Minibinder design against a Tilletia CENP-V/GFA domain-containing protein

The target was a CENP-V/GFA domain-containing protein from Tilletia, possibly a single domain of it.

Target sequence: MPLLGSCLCKAVQVQVADDVLPLKFAQCFCQNCATSHSAPGCIVAGMLTKFVTITGPTTEYCDLETDSGKAVKRAFCPTCGTPIRSWPEIHPEVTALRGGLFARSSAAEDTAQKRGHDFVFSAPVEEMYTERRERQFPWLAAQSGAKQWARKGDY

Starting binder sequence: GKPVATDEFGKALREATYEAVYAVENNEADSMFAFVKARLREQGYTAATDEIIRKGIRETRSLFV

Computed backbone of the complex, before any changes:
Amino acid sequence: MPLLGSCLCKAVQVQVADDVLPLKFAQCFCQNCATSHSAPGCIVAGMLTKFVTITGPTTEYCDLETDSGKAVKRAFCPTCGTPIRSWPEIHPEVTALRGGLFARSSAAEDTAQKRGHDFVFSAPVEEMYTERRERQFPWLAAQSGAKQWARKGDY
Amino acid sequence: GKPVATDEFGKALREATYEAVYAVENNEADSMFAFVKARLREQGYTAATDEIIRKGIRETRSLFV
């Protein structure tokens, strides 16, 4: 059964194929994520684009000021501003969905879910740019079970 | 084996890496590296060294912000 998500005004609908369920999340503390979400530590789920169906109007921003130096496309709802996904321009076969799209989702499609059974986010399996977290959000603790990357993954 | 200094190889490596994320986290595979290596060899990329594969996995995992 696919996972469904939406933007704040519900004009953008997102469907995630069973192939990538349950979602695996990462938490990114980079400044671009913090700015684009107006929040520390955005929750993202990376996957192959072929497993995501997005319907409804989106606007894209081409972000050229990235740590990699390569363009990152950022899609959002033009009506309510909800971030939808980002992807590297030159590698459109991969995408990062914004975890907030599922904040109003049900754990399963039944009437019991609509009466109090919310989608439960799995703990992020990794945290990225943790040096930014330490510098700008020192009150936030590292998640003990997640891989920790000071920047975009130590090499 | 098929050439590994190509855009086709890069795409195959990125695809295998994201398949491996879910296989490992769902306990269907023990190692991302082993899964990706096996998938690339199935596709004919037998010339890919362990170093090339490990570097590619790390680079793929850092594409999102």

All structures and outcomes here were computational predictions, and none was tested experimentally.

The first step changed the binder's glutamate 15 to asparagine, glutamate 19 to lysine and leucine 63 to lysine. Predicted affinity decreased. Neither this variant nor the starting binder could be placed reliably on the target, so no contacts explained the drop. The start remained the working design.

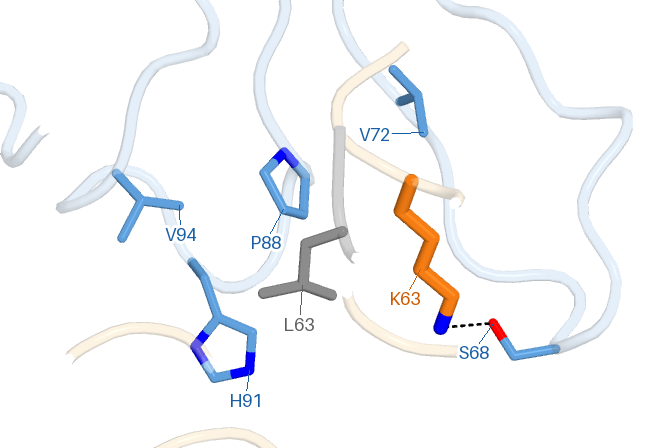
Leucine 63 to lysine near target Pro88, His91 and Val94, with the old side chain in gray, the new one in orange and target residues in blue. Each close-up shows one of several predicted models, with close polar atoms joined by dashes; some don't hold up in repeat predictions, and the text doesn't count them.

Step 2 combined alanine 12 to asparagine, in helix 1, with arginine 61 to lysine and serine 62 to alanine, in helix 3. The modelled interaction was about as strong as before. The binder did take up a defined position, with Lys61 forming a salt bridge to target Glu126 and Ala62 resting on target Tyr155, while Asn12 made no lasting contact. The substitutions were not kept.

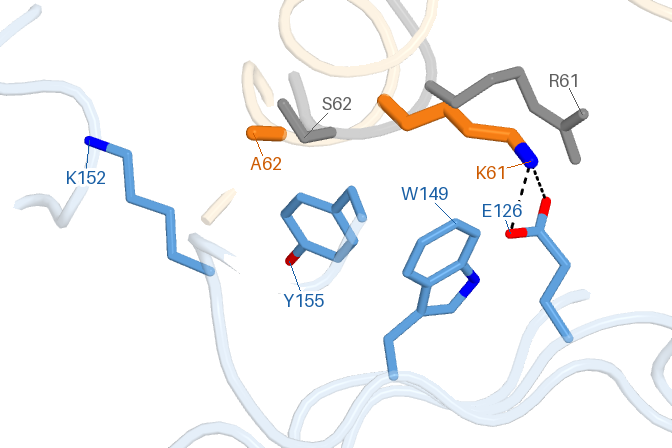
Arginine 61 to lysine and serine 62 to alanine, with target Glu126, Trp149, Lys152 and Tyr155.

With lysine 11 to tyrosine, glutamate 59 to tryptophan and valine 65 to tryptophan, the modelled interaction got weaker. Three large aromatic side chains added nonpolar surface but produced no reliable binding position, leaving the cause unclear. All three were dropped.

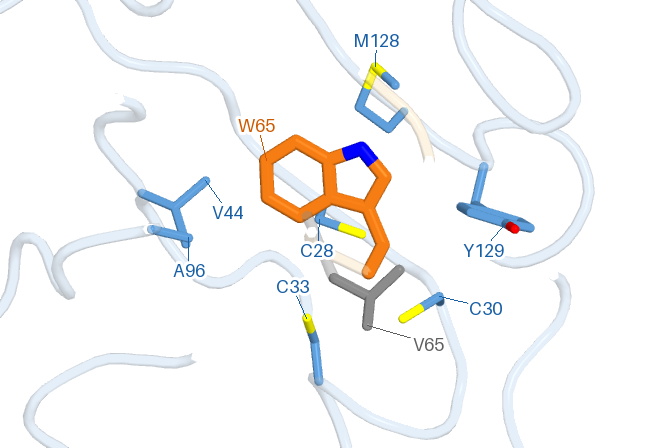
Valine 65 to tryptophan, with target Cys28, Cys30, Cys33 and Tyr129.

Step 4, tyrosine 22 to histidine in helix 1, left predicted affinity essentially unchanged. Unlike the start, this variant docked in a defined way: His22 hydrogen-bonded to the backbone of target Asp19 and lay against target Val20 and Leu21. The working design kept its tyrosine.

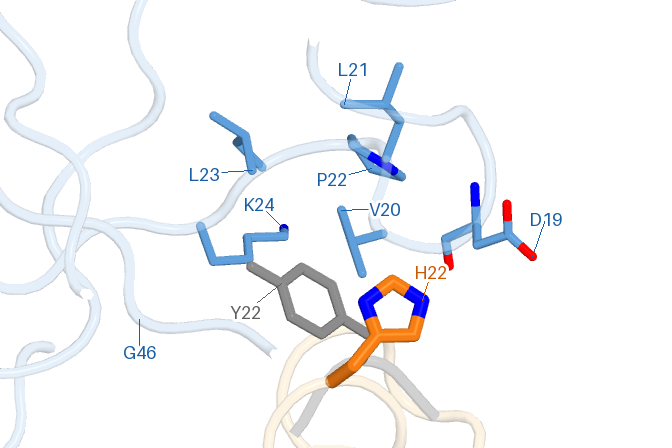
Tyrosine 22 to histidine, with target Asp19, Val20 and Leu21.

Step 5 changed asparagine 26 to aspartate, phenylalanine 64 to tyrosine and valine 65 to asparagine, and predicted affinity increased. The binder now had a defined position. In its C-terminal tail, Tyr64 made a backbone hydrogen bond to Ser86 and packed against Ala96, both in target strands. Asn65 brushed several target residues, including Cys28, Cys30 and Arg74, while loop residue Asp26 had no consistent partner. The more polar tail may have settled better against the target, but no substitution was tested alone. This became the working design.

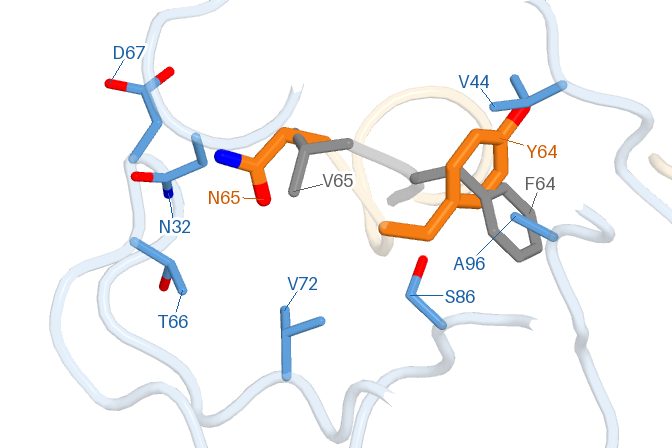
Phenylalanine 64 to tyrosine and valine 65 to asparagine, with target Asn32, Val44, Ser86 and Ala96.

Arginine 14 to lysine and tyrosine 64 to tryptophan came next, and predicted affinity fell sharply. In helix 1, Arg14 had packed against and hydrogen-bonded to target His91 while forming a salt bridge with target Glu93. Lysine keeps the charge but lacks the flat guanidinium group that can serve several partners at once, and tryptophan may have been too bulky beside target Ser86 and Ala96. Either could explain why the binder no longer docked reliably. Both were discarded.

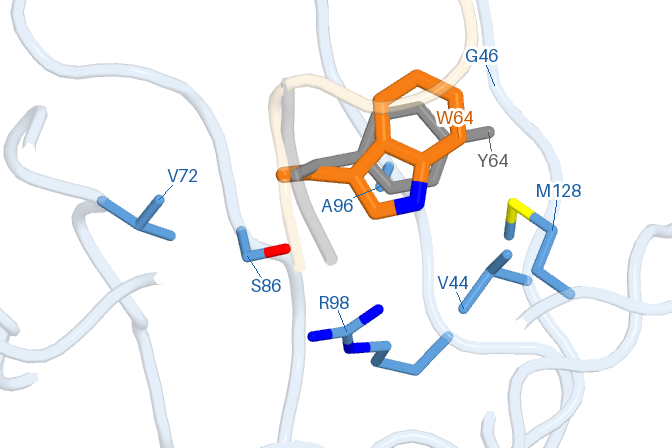
Tyrosine 64 to tryptophan, with target Val44, Ser86, Ala96 and Arg98.

In step 7, glutamate 15 to leucine and leucine 63 to methionine weakened the modelled interaction. Both new side chains kept the old partners, target Leu48 for position 15 and target Pro88 and His91 for position 63. Elsewhere, binder Lys11 lost its packing against target Glu93. Placing a hydrophobic residue next to Leu48 brought no evident benefit in this pair, which was not retained.

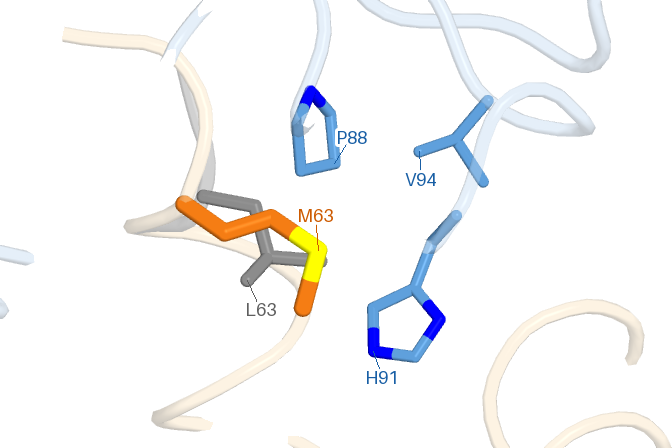
Leucine 63 to methionine, with target Pro88, His91 and Val94.

Step 8 changed only glutamate 15 to aspartate. The modelled interaction became much weaker. Glu15 had lain against target Leu48, whereas the variant had no dependable placement. Aspartate has the same charge but one methylene fewer, so it probably offered less nonpolar surface to the leucine and held its charge closer to the helix. Glutamate stayed.

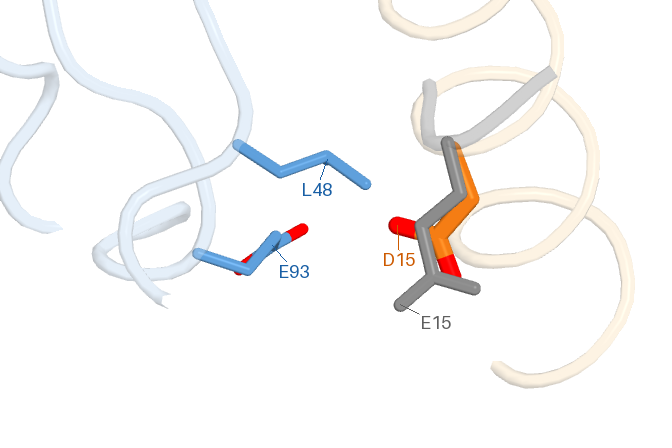
Glutamate 15 to aspartate, with target Leu48 and Glu93.

After tyrosine 18 to lysine and alanine 29 to threonine, predicted affinity decreased greatly. From helix 1, Tyr18 had covered target Gly46, Met47, Leu48 and Val94, while Ala29 in helix 2 had touched target Tyr155. The variant lost its defined position. A charged, flexible lysine was probably a poor replacement for a ring on that largely nonpolar patch, although the larger threonine may also have contributed. Neither was carried forward.

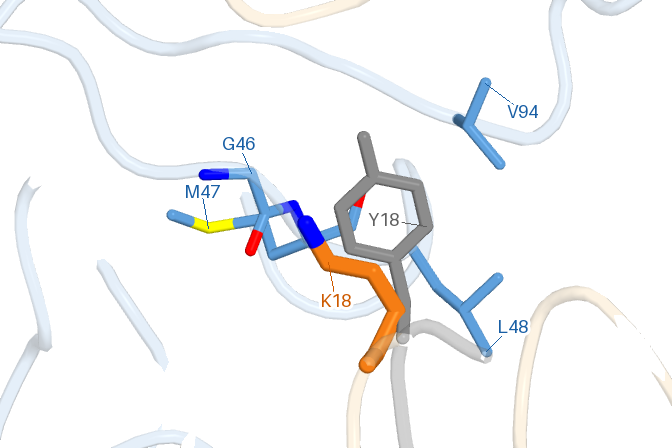
Tyrosine 18 to lysine, with target Gly46, Met47, Leu48 and Val94.

Step 10 was isoleucine 52 to alanine in helix 3, and the modelled interaction got stronger. Neither side chain made steady contact with the target, and the only new contact was binder Asn65 packing against target Cys28. The smaller, helix-favoring alanine may have altered how helix 3 sat and presented the tail, though the contacts did not establish this. Ala52 joined the working design.

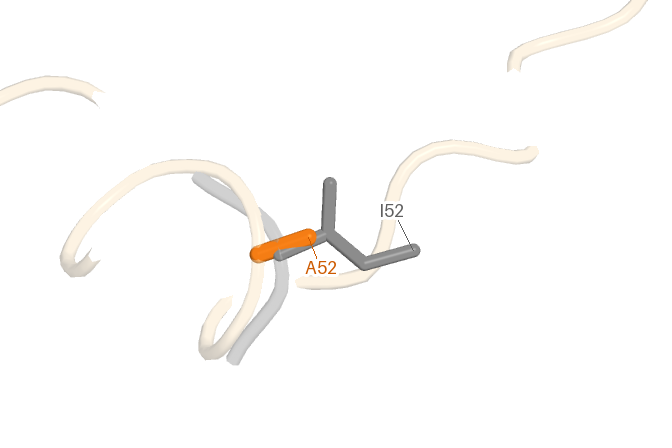
Isoleucine 52 to alanine, with no target residue near enough to be drawn.

Changing glutamate 28 to phenylalanine, in the loop after helix 1, made no appreciable difference to predicted affinity. Glu28 had had no regular partner, whereas Phe28 reached target Val125, Glu126, Lys147, Trp149 and Tyr155. Binder Glu25 also gained a backbone hydrogen bond to target Lys24, but binder Asn27 lost its contact with target Val125. Touching more of the target was not enough here, and the substitution was left out.

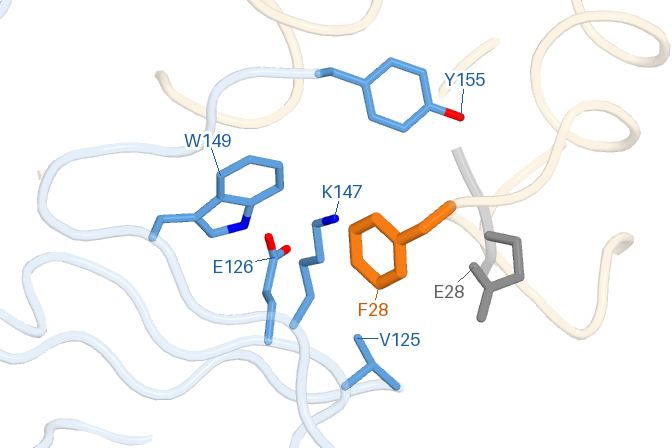
Glutamate 28 to phenylalanine, with target Val125, Glu126, Trp149 and Tyr155.

Step 12 paired proline 3 to aspartate with glutamate 15 to glutamine. Predicted affinity rose. Position 3, near the N-terminus, had no steady target contact before or after. Gln15 packed against target Leu48 as glutamate had, while binder Val24 lost a backbone hydrogen bond to target Lys24. Glutamine keeps glutamate's length without its charge, which might suit a site near target Leu48 and Glu93, but its effect could not be separated from that of Asp3. Both were adopted.

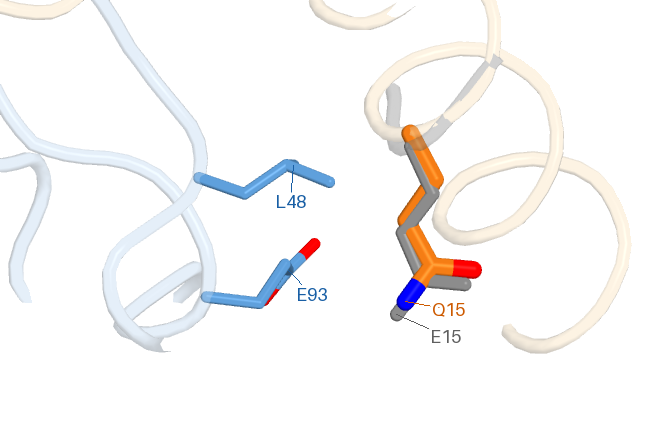
Glutamate 15 to glutamine, with target Leu48 and Glu93.

Serine 31 to lysine, in helix 2, strengthened the modelled interaction in step 13. Neither residue engaged the target directly, but binder Val24 and Glu25 both gained backbone hydrogen bonds to target Lys24. Lysine favors a helix more than serine does and may have steadied the neighboring acidic loop. Lys31 was kept in the working design.

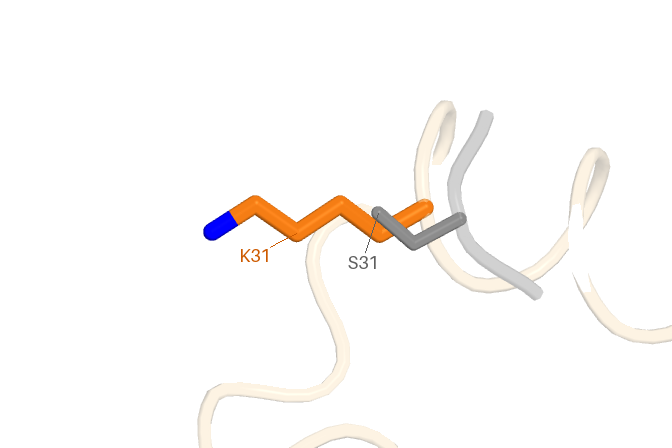
Serine 31 to lysine, with no target residue within drawing range.

In step 14, glutamate 25 to leucine caused a large decrease in predicted affinity. Glu25 had made a backbone hydrogen bond to target Lys24, and the variant could not be positioned with confidence. Leucine could in principle make the same bond, so the acidic side chain may have mattered for the loop's shape or for attraction to the lysine. The substitution was set aside.

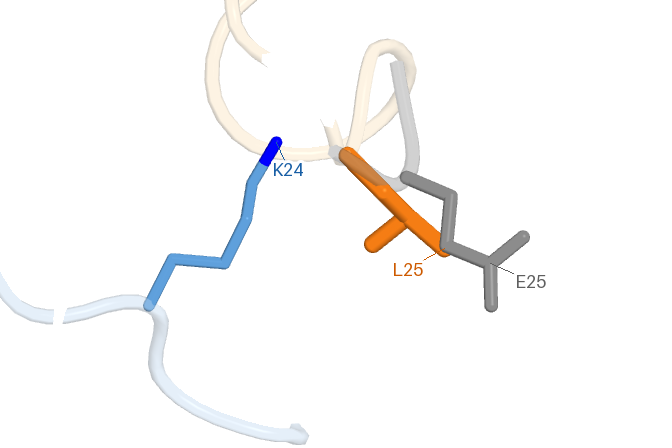
Glutamate 25 to leucine, with target Lys24.

Step 15 returned glutamine 15 to glutamate and changed phenylalanine 33 to leucine and glutamine 43 to asparagine. The modelled interaction weakened. Position 15 still lay against target Leu48, and the two helix 2 positions stayed clear of the interface, so the contacts gave no explanation. The result fitted a preference for Gln15 but could equally have reflected a disturbed helix 2. The working design was unchanged.

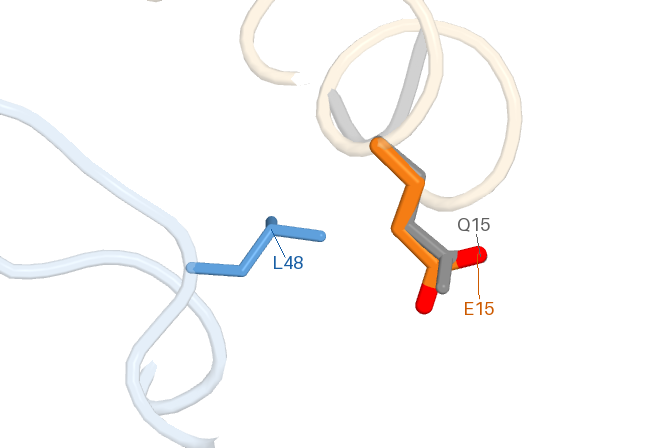
Glutamine 15 to glutamate, with target Leu48.

Tyrosine 22 to phenylalanine, arginine 54 to glutamine and leucine 63 to glutamine together lowered predicted affinity steeply. Tyr22 had packed against target Val20, Leu23, Lys24 and Met47 and hydrogen-bonded to the backbone of target Gly46. Arg54 had only grazed target Tyr155, and Leu63 had rested on target Pro88. No reliable placement remained. Losing the tyrosine hydroxyl and putting a polar group against the proline were both plausible causes, and none of the three was kept.

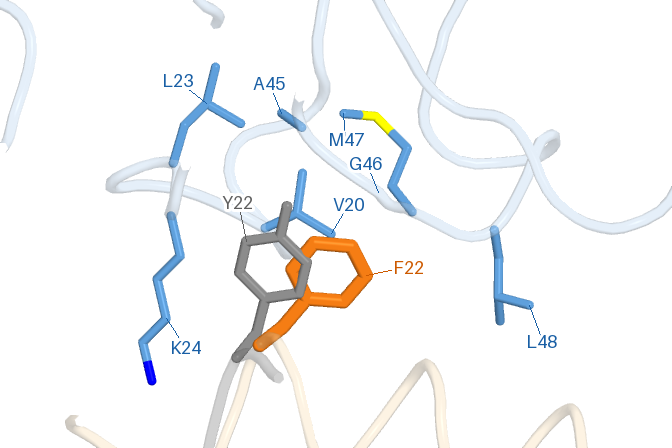
Tyrosine 22 to phenylalanine, with target Val20, Leu23, Lys24, Gly46 and Met47.

Step 17 changed valine 21 to isoleucine in helix 1, and the modelled interaction got far weaker. Ile21 kept valine's packing and backbone hydrogen bond with target Lys24. In helix 3, however, binder Arg58 lost its salt bridge to target Glu126, its packing against Trp149 and its hydrogen bond to the Lys152 backbone, pairing with target Asp154 instead. Binder Ala29 gained a contact with target Tyr155. The extra methylene apparently shifted the binder's fit well beyond the substituted site, and valine was retained.

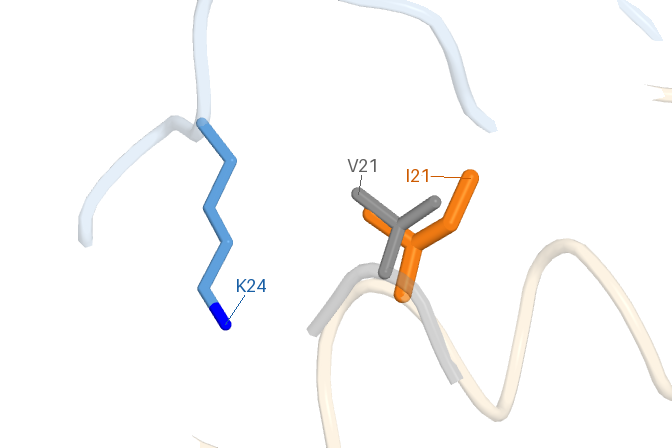
Valine 21 to isoleucine, with target Lys24.

With tyrosine 22 to leucine, predicted affinity dropped greatly. Leu22 touched only target Val20, giving up the contacts with Leu23, Lys24 and Met47 and the hydrogen bond to the Gly46 backbone. Binder Asn27 gained a hydrogen bond to target Lys24, but binder Arg58 again lost its bonds to target Glu126 and Lys152. Together with the histidine and phenylalanine variants, this suggested that the site suited a ring able to donate a hydrogen bond. Tyrosine stayed.

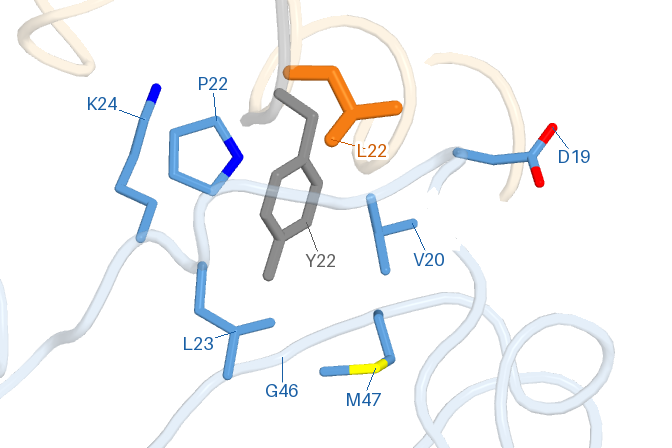
Tyrosine 22 to leucine, with target Val20, Leu23, Lys24, Gly46 and Met47.

The best design overall was the working design from step 13, with a confidently modelled interface and a predicted affinity far above the start's. It carried Asp3, Gln15, Asp26, Lys31, Ala52, Tyr64 and Asn65.

Final binder sequence: GKDVATDEFGKALRQATYEAVYAVEDNEADKMFAFVKARLREQGYTAATDEAIRKGIRETRSLYN

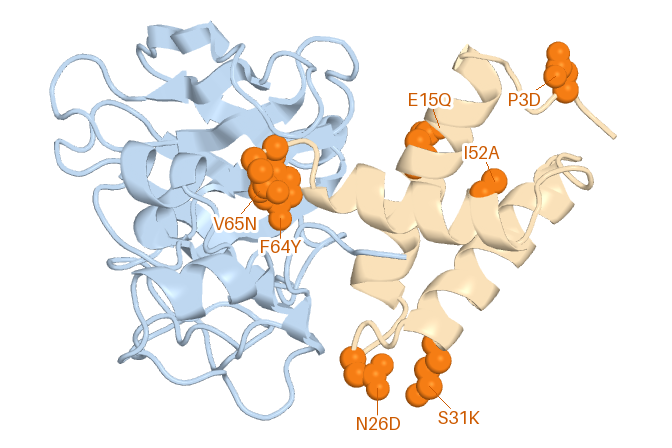
The final complex, with the target in pale blue, the binder in pale orange and the side chains that differ from the start as orange spheres.

Along helix 1, the predictions favored arginine at 14 for target His91 and Glu93, glutamine or a polar side chain of similar length at 15 against target Leu48, and an aromatic ring at 18 over target Gly46 to Leu48 and Val94. Tyrosine at 22 supplied both packing and a hydrogen bond to the target Gly46 backbone. Target Lys24 was held by backbone hydrogen bonds from binder residues 21, 24 and 25, with valine preferred at 21 and glutamate at 25.

In helix 3, the favored design had Arg58 and Arg61 paired with target Glu126, with Arg58 also lying against target Trp149 and Tyr155. The tail offered a nonpolar Leu63 to target Pro88, Tyr64 to target Val44, Ser86, Ala96 and Met128, and Asn65 to target Cys30 and Arg74. Tyr64 and Asn65 also made backbone hydrogen bonds. Away from the interface, Ala52 and Lys31 each increased predicted affinity.

The clearest substitutions to avoid in these models were aspartate at 15, isoleucine at 21 and leucine at 22 or 25, each of which was costly alone. Lysine at 14 or 18, phenylalanine at 22, glutamine at 63 and tryptophan at 64 were suspect, but were tried only in combination with other substitutions.